The site on this GAF domain-containing protein from Peptostreptococcus posed a problem of mixed chemistry. Its helices and adjoining loops presented nonpolar side chains alongside charged ones, so a binder had to cover greasy surface without leaving nearby charges unsatisfied. The starting design was a helical minibinder of 67 residues.

Target sequence: MFDIKIFDGLSTEEKYASMVMAIRGLVDTDDSVVSKLANASALINAIVGRMNWCGFYLDNGKQLELGPFQGMPACTKINYESGVCGKSFSIKKTLRVDNVHNFEGHIACDAASNSELVIPIIKDGVCKGVLDMDSAEFSRFGELEEKYIGECVKIIEAHVF

Starting design: GPDAMGEILLDVIDEADLGATNDEVLELFREALEDEEDRRFFEAFREVLREFVRFFRFQRFGVPLDN

Co-folded model of the target and the binder:
Amino acid sequence: MFDIKIFDGLSTEEKYASMVMAIRGLVDTDDSVVSKLANASALINAIVGRMNWCGFYLDNGKQLELGPFQGMPACTKINYESGVCGKSFSIKKTLRVDNVHNFEGHIACDAASNSELVIPIIKDGVCKGVLDMDSAEFSRFGELEEKYIGECVKIIEAHVF
Amino acid sequence: GPDAMGEILLDVIDEADLGATNDEVLELFREALEDEEDRRFFEAFREVLREFVRFFRFQRFGVPLDN
């Protein structure tokens, strides 16, 4: 339904600005958390591109649990502080990893991943989970991706949780 | 910024007459923008924003995509 071809001819930054607008439209609704996050992962995956996984892990009070995502089947549970996702969750900070094989404590849920961006979802000082993005490219995620996807996460914080 | 534009877009869509065409709603959105950066974005990316109007009106109210 949403035609991604409308972004053809835009610069990367222009696509990402448009992504932020579209995320607001997808999540500023009275839909369920599952529906909002399903659409959010789909849009981010489609616009950012060159990713092999894009999805959410949500805190269930015991550990991080697989939420809505795009990509191949993944780990269903991640211990707190484990891997890039667990570390990002526990320290409440974005982790941008240019080469996952150099990350201390990396957990290879997807053997095809070489770089990873994980952004924690924080509402009222409480981490609700993370947005996790993986690419088969090294250094796929730069300052531009961190900035604009970070803005998407702020909107998700405000309108989903 | 983009988030503020998204908020204005949704406000315009929610307030517009459901009988209005998508092009009429797009014009209402253009008129609601006060920030110079947002106005430049609108003029540069009118076609993208037309698609956003079409999609979100359909999603929120069932207005036909070709209205």

All structures and effects on binding were computed, and none was measured. Each mutant was compared with the parent sequence, meaning the best design up to that point.

In the starting model, the binder's first helix lay against target A17, V20, M21 and R24. Its third helix, rich in phenylalanine, ran along the target from the N-terminal residues to L26 and D28.

The mutant F56→W + Q59→Y came out behind in the prediction. In the binder's third helix, F56 had rested on target A22, G25 and L26, while Q59 only grazed G25, L26 and N39. The larger rings may have crowded this patch, but the mutant could not be placed reliably, and neither change could be blamed alone.

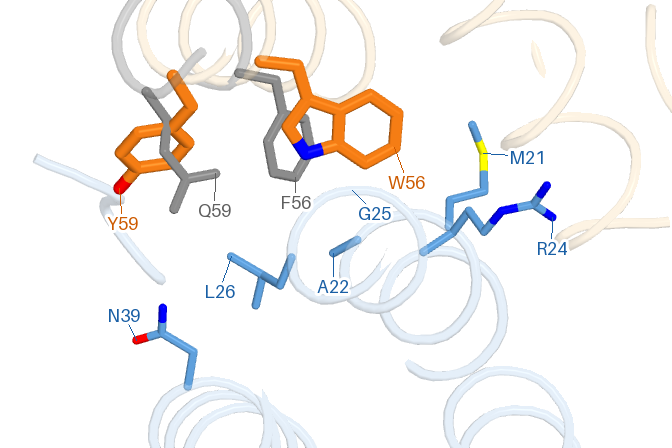
F56→W + Q59→Y near target A22, G25, L26 and N39, with old side chains in gray, new ones in orange and target residues in blue. Throughout, dashed lines are the polar contacts of just the one model drawn; the text counts only contacts that most of the models share.

With L10→F + L65→I, the ranking stayed about level and the parent sequence was kept. Binder L10, in the first helix, had touched target R24, G25 and D28, and phenylalanine retained R24 and G25. Loop position 65 had no lasting contact in either form. Binder R60 gained a hydrogen bond to the target G25 backbone, while binder E7 lost its salt bridge and F52 and F55 lost some packing.

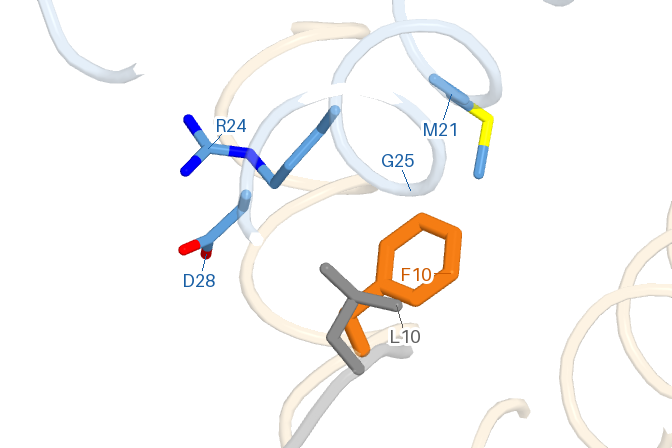
L10→F in the binder, shown with target R24, G25 and D28.

F45→N ranked far worse. The phenylalanine, in the third helix, had packed against target L10 and E14, and its replacement left no dependable model of the complex. A short, polar amide was presumably a poor cover for the leucine and the hydrocarbon portion of the glutamate.

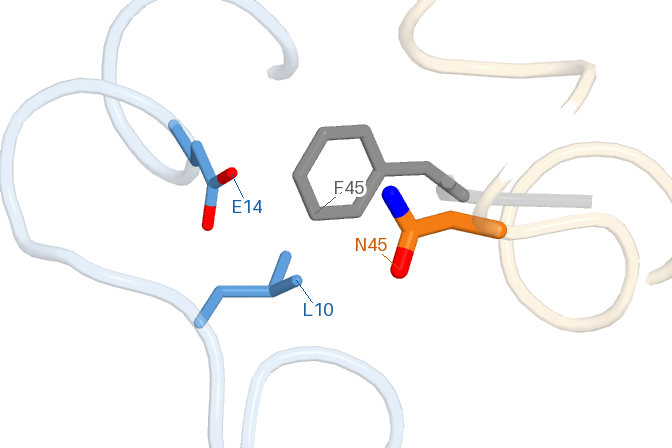
F45→N beside target L10 and E14.

The third-helix pair E51→K + R60→H fell behind the parent sequence in the prediction. Lysine still lay against target I6, as glutamate had, but the shorter histidine lost the arginine's hydrogen bond to the target D28 backbone. Binder L10 also left target R24, although L9 picked up M21. Either the missing bond or the charge reversal could have been responsible.

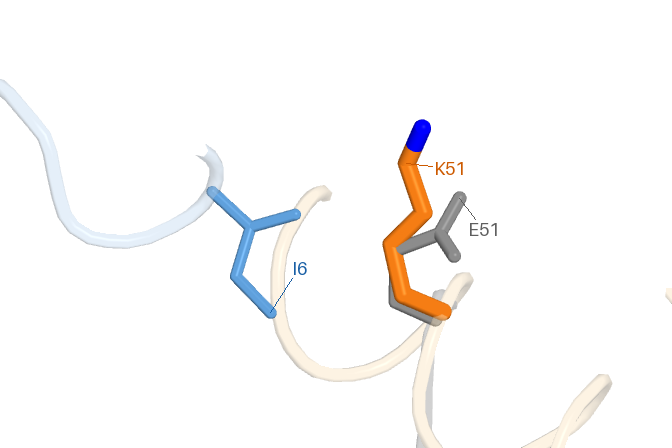
E51→K next to target I6.

G6→A ranked far better and became the parent sequence. Glycine at this first-helix position had scarcely reached target M21 and R24, whereas alanine packed against both. The added methyl group probably filled a small gap, and alanine also favors a helix more than glycine does. The gain came even though binder E7 lost its salt bridge to target R24.

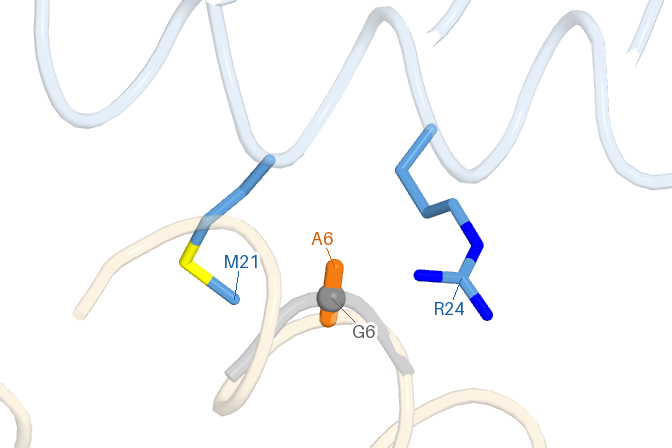
G6→A with target M21 and R24.

L9→F + F55→K came out far behind in the prediction. The ring at binder position 9 packed on target M21, which leucine had only brushed. In the third helix, F55 had covered target M1, F2 and L26; lysine kept F2 and hydrogen-bonded to the M1 backbone but gave up L26. Binder E7 and F52 also lost packing. A charge on this nonpolar patch was a plausible cost, though the changes were not separated.

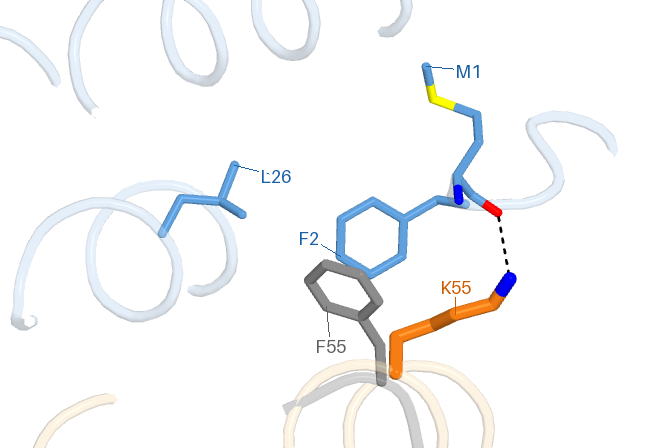
F55→K among target M1, F2 and L26.

The single change L9→R also ranked far worse, and gave no trustworthy bound arrangement. Because the leucine had made only glancing contact with target M21, lost packing on the target explained little. A charge may have been unwelcome beside the methionine, or the leucine may have supported the binder's own fold.

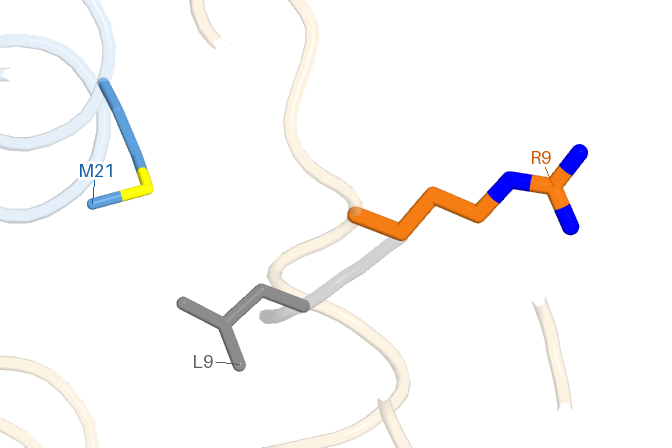
L9→R near target M21.

E7→A + A44→R came out ahead in the prediction, and both changes were carried forward. Alanine at binder position 7 largely gave up the glutamate's packing on target R24, and binder M5 slipped off M21. In the third helix, A44 had made no lasting contact, but arginine packed on target E14, formed a salt bridge with it and hydrogen-bonded to the G9 backbone. That pairing was the likelier source of the gain, although it was not tested alone.

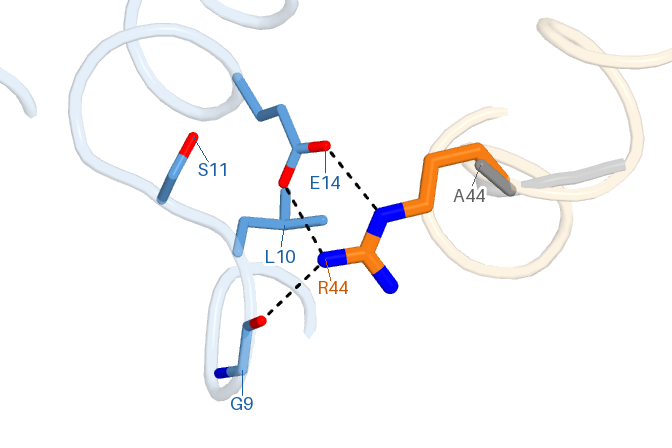
A44→R with target G9, L10, S11 and E14.

For F45→N + Q59→L, the ranking was far worse. No reliable complex emerged to show what replaced the packing of binder F45 on target L10 and E14, or the light touch of Q59 near L26. Asparagine at position 45 had been damaging by itself in an earlier parent sequence, so it could have accounted for the result.

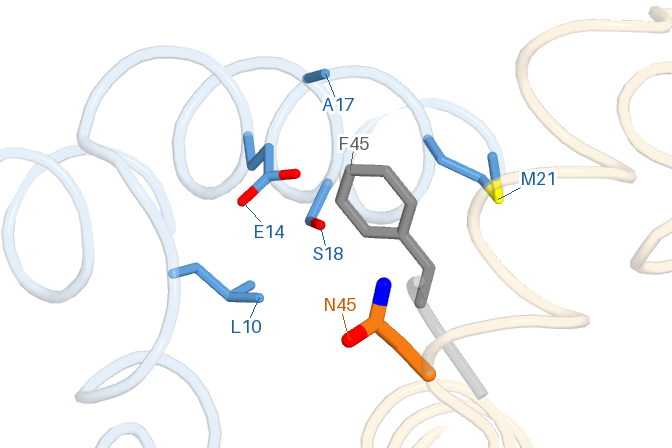
F45→N shown against target L10, E14, S18 and M21.

P2→N + F52→I landed far behind in the prediction. Near the binder's N terminus, asparagine preserved the proline's contacts with target A17 and V20 and added a hydrogen bond to E151. In the third helix, isoleucine kept target F2 and M21 but lost the phenylalanine's contacts with S18 and A22, and binder F55 lost L26. The branched side chain may have fitted poorly, but a cost from removing proline could not be excluded.

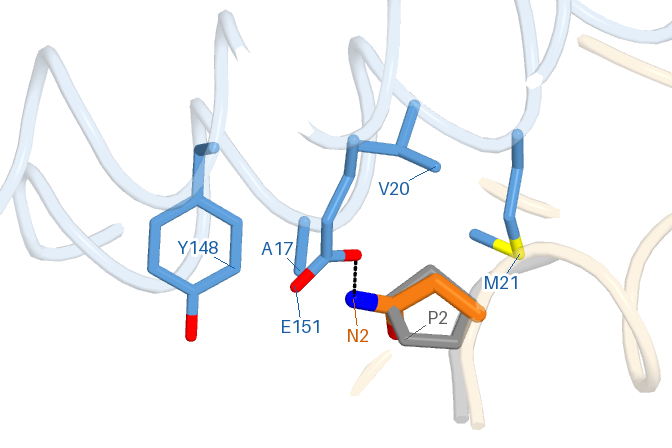
P2→N near target A17, V20 and E151.

The mutant D3→G + E47→N ranked worse. Binder D3, in the first helix, had formed a salt bridge with target R24 and packed on I155, whereas glycine barely reached V20 and R24. Position 47 stayed clear of the target with either residue, which pointed to the loss of aspartate as the more probable cause.

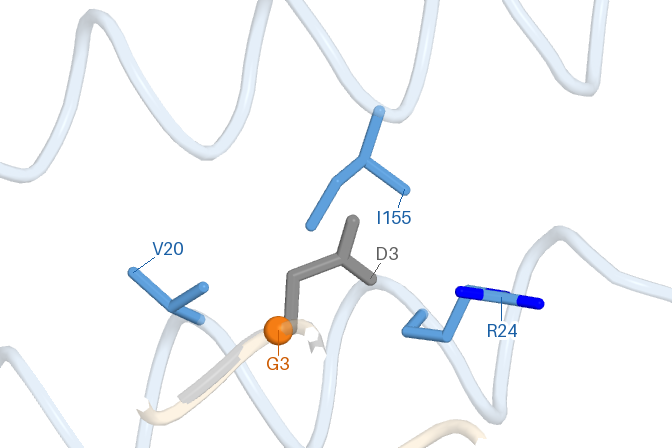
D3→G with target V20, R24 and I155.

L10→S + R44→H finished far behind in the prediction. Serine traded the leucine's packing on target R24 and G25 for a hydrogen bond to D28. Histidine still packed on and hydrogen-bonded to target E14, but lacked the salt bridge and the bond to the G9 backbone. Binder V48 and F55 lost contacts too. The new hydrogen bonds apparently did not compensate.

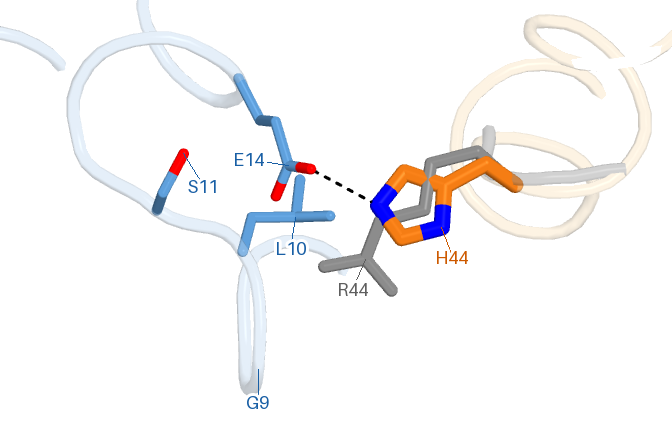
R44→H beside target G9 and E14.

F61→H left the ranking essentially unchanged and was not adopted. Neither ring at this third-helix position held a contact with the target, consistent with a position outside the interface.

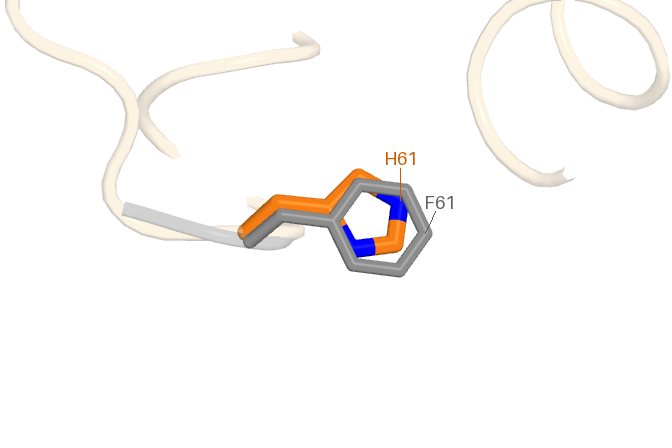
F61→H, with no target residue close enough to be drawn.

R39→K + F45→L ranked better, and this mutant became the parent sequence. Binder position 39 remained away from the target. Leucine at 45 preserved the packing on target L10 and E14, while binder M5 regained M21 and F41 reached A17. Unlike asparagine, leucine kept the position hydrophobic, and its smaller size may have let the helices settle closer, though a contribution from K39 remained possible.

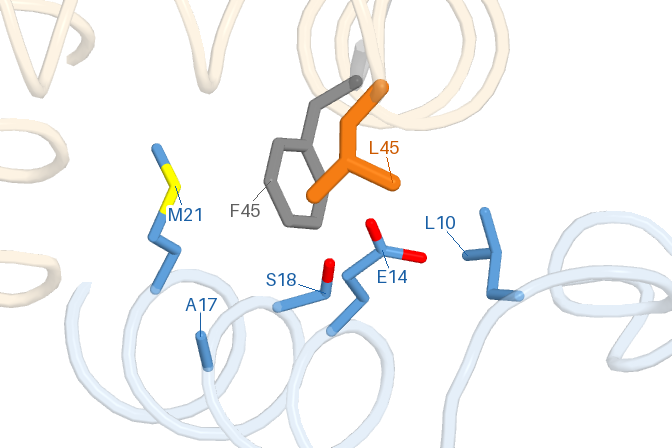
F45→L with target L10, E14, A17, S18 and M21.

L10→Q came out far behind in the prediction. The binder's leucine had packed on target R24, G25 and D28, but glutamine only skimmed R24, and a new hydrogen bond from binder R60 to the G25 backbone did not make up for it. Together with the mutants carrying phenylalanine and serine, this suggested that position 10 needed a sizeable nonpolar side chain.

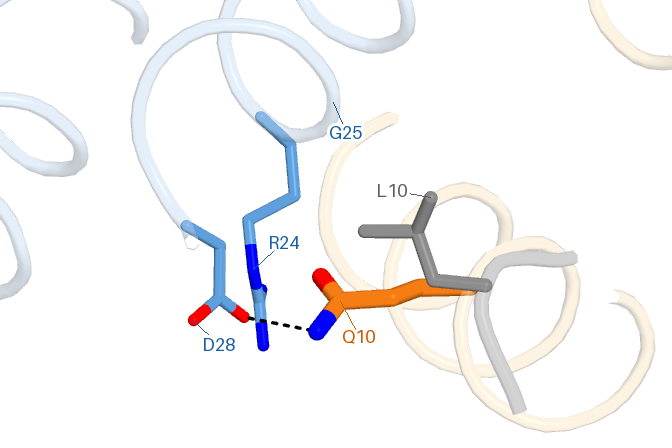
L10→Q near target R24, G25 and D28.

The double reversion A6→G + R44→A ranked far worse. Glycine again hardly met target M21 and R24, and alanine at 44 touched E14 without a salt bridge. Binder L49 and F52 both left target M21, although P2, A7 and L45 gained contacts. The result agreed with the earlier gains without apportioning the loss between the two changes.

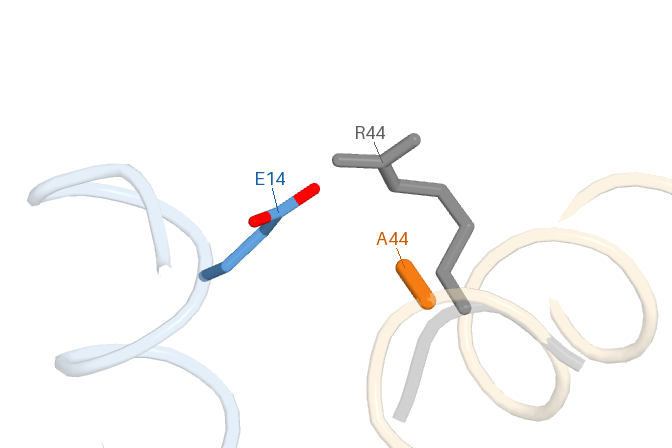
R44→A next to target E14.

F52→Q drew about level in the prediction, so the parent sequence stood. Phenylalanine had packed on target F2, S18, M21 and A22; glutamine kept A22 and hydrogen-bonded to the S18 backbone, while binder L10 lost target D28. The new bond may have offset the reduced packing. An aromatic ring thus seemed dispensable here, and its removal alone was unlikely to explain the earlier mutant containing isoleucine.

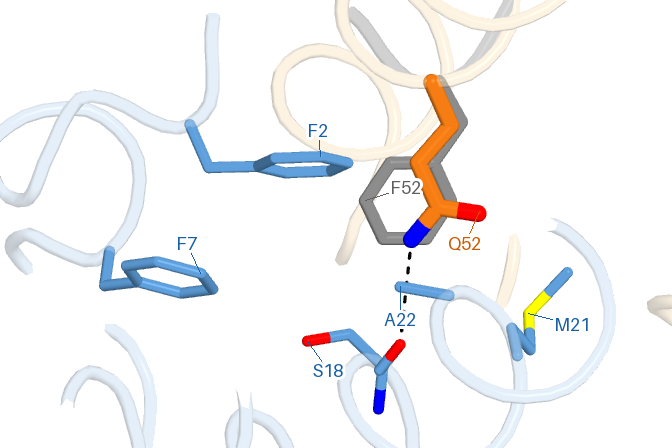
F52→Q among target F2, S18, M21 and A22.

The ranking was worse for D3→Y. Tyrosine packed on target R24 and I155 and made a backbone hydrogen bond with R24, but the salt bridge was gone, as was the contact of binder L10 with target D28. As with glycine, the outcome suggested that a negative charge facing R24 was useful at this position.

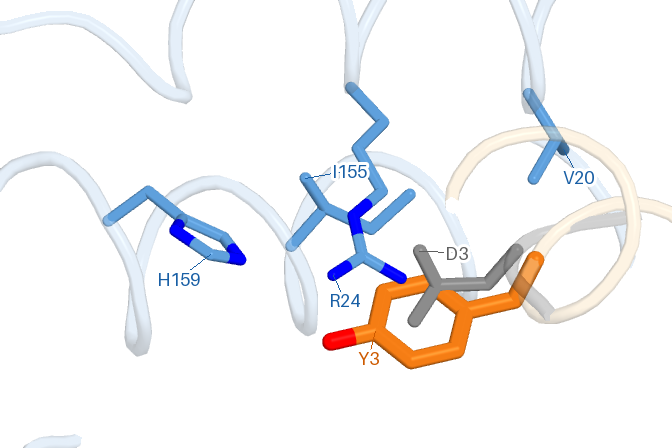
D3→Y with target V20, R24, I155 and H159.

A6→Q + E51→D ended far behind in the prediction. Glutamine still packed on target M21 and R24 and added a hydrogen bond to the M21 backbone, and aspartate stayed against target I6. However, binder L10 lost R24 and D28, and L45 lost E14. The longer side chain at position 6 may have wedged the helices apart, although the shortening at 51 could also have mattered.

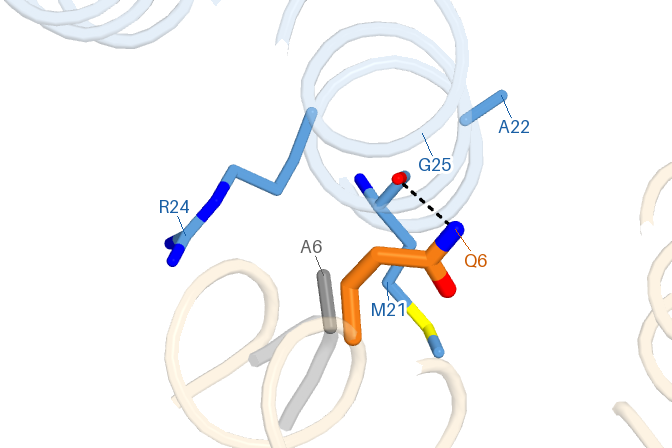
A6→Q beside target M21, A22, R24 and G25.

The best design overall carried G6→A + E7→A + R39→K + A44→R + F45→L. It ranked far better than the starting design, and its interface was predicted with confidence.

Final design: GPDAMAAILLDVIDEADLGATNDEVLELFREALEDEEDKRFFERLREVLREFVRFFRFQRFGVPLDN

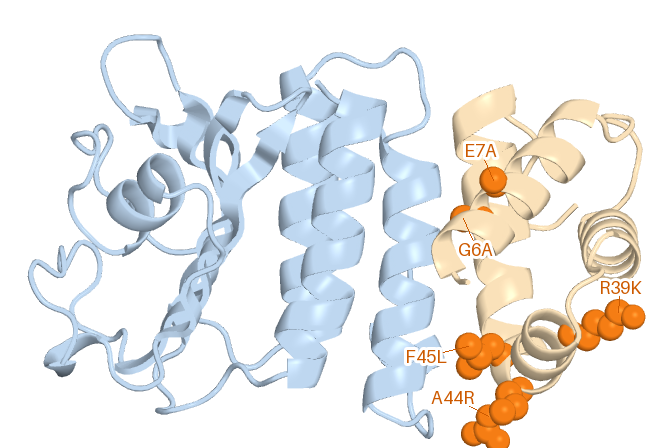
The final complex, with the target in pale blue, the binder in pale orange and side chains that differ from the start as orange spheres.

Taken together, the predictions favored a nonpolar center flanked by complementary charges. On the binder's first helix, they favored alanine at position 6 against target M21 and R24, leucine or phenylalanine at 10 over R24 and G25, and aspartate at 3 to pair with R24. On the third, they favored a hydrophobic residue at 45 against target L10 and E14, with leucine in the best design, and arginine at 44 to pair with E14. Binder F55 and F56 covered the patch around target L26, and R60 bonded to the D28 backbone; these appeared worth keeping, though they were only changed in combination. Position 52 accepted glutamine as well as phenylalanine, and 61 accepted histidine.

The predictions argued against glycine, and probably long side chains, at binder position 6, arginine at 9, polar residues at 10 and 45, and loss of the charge at 3. An added hydrogen bond was seldom enough to offset lost packing or a lost salt bridge in the modelled complex.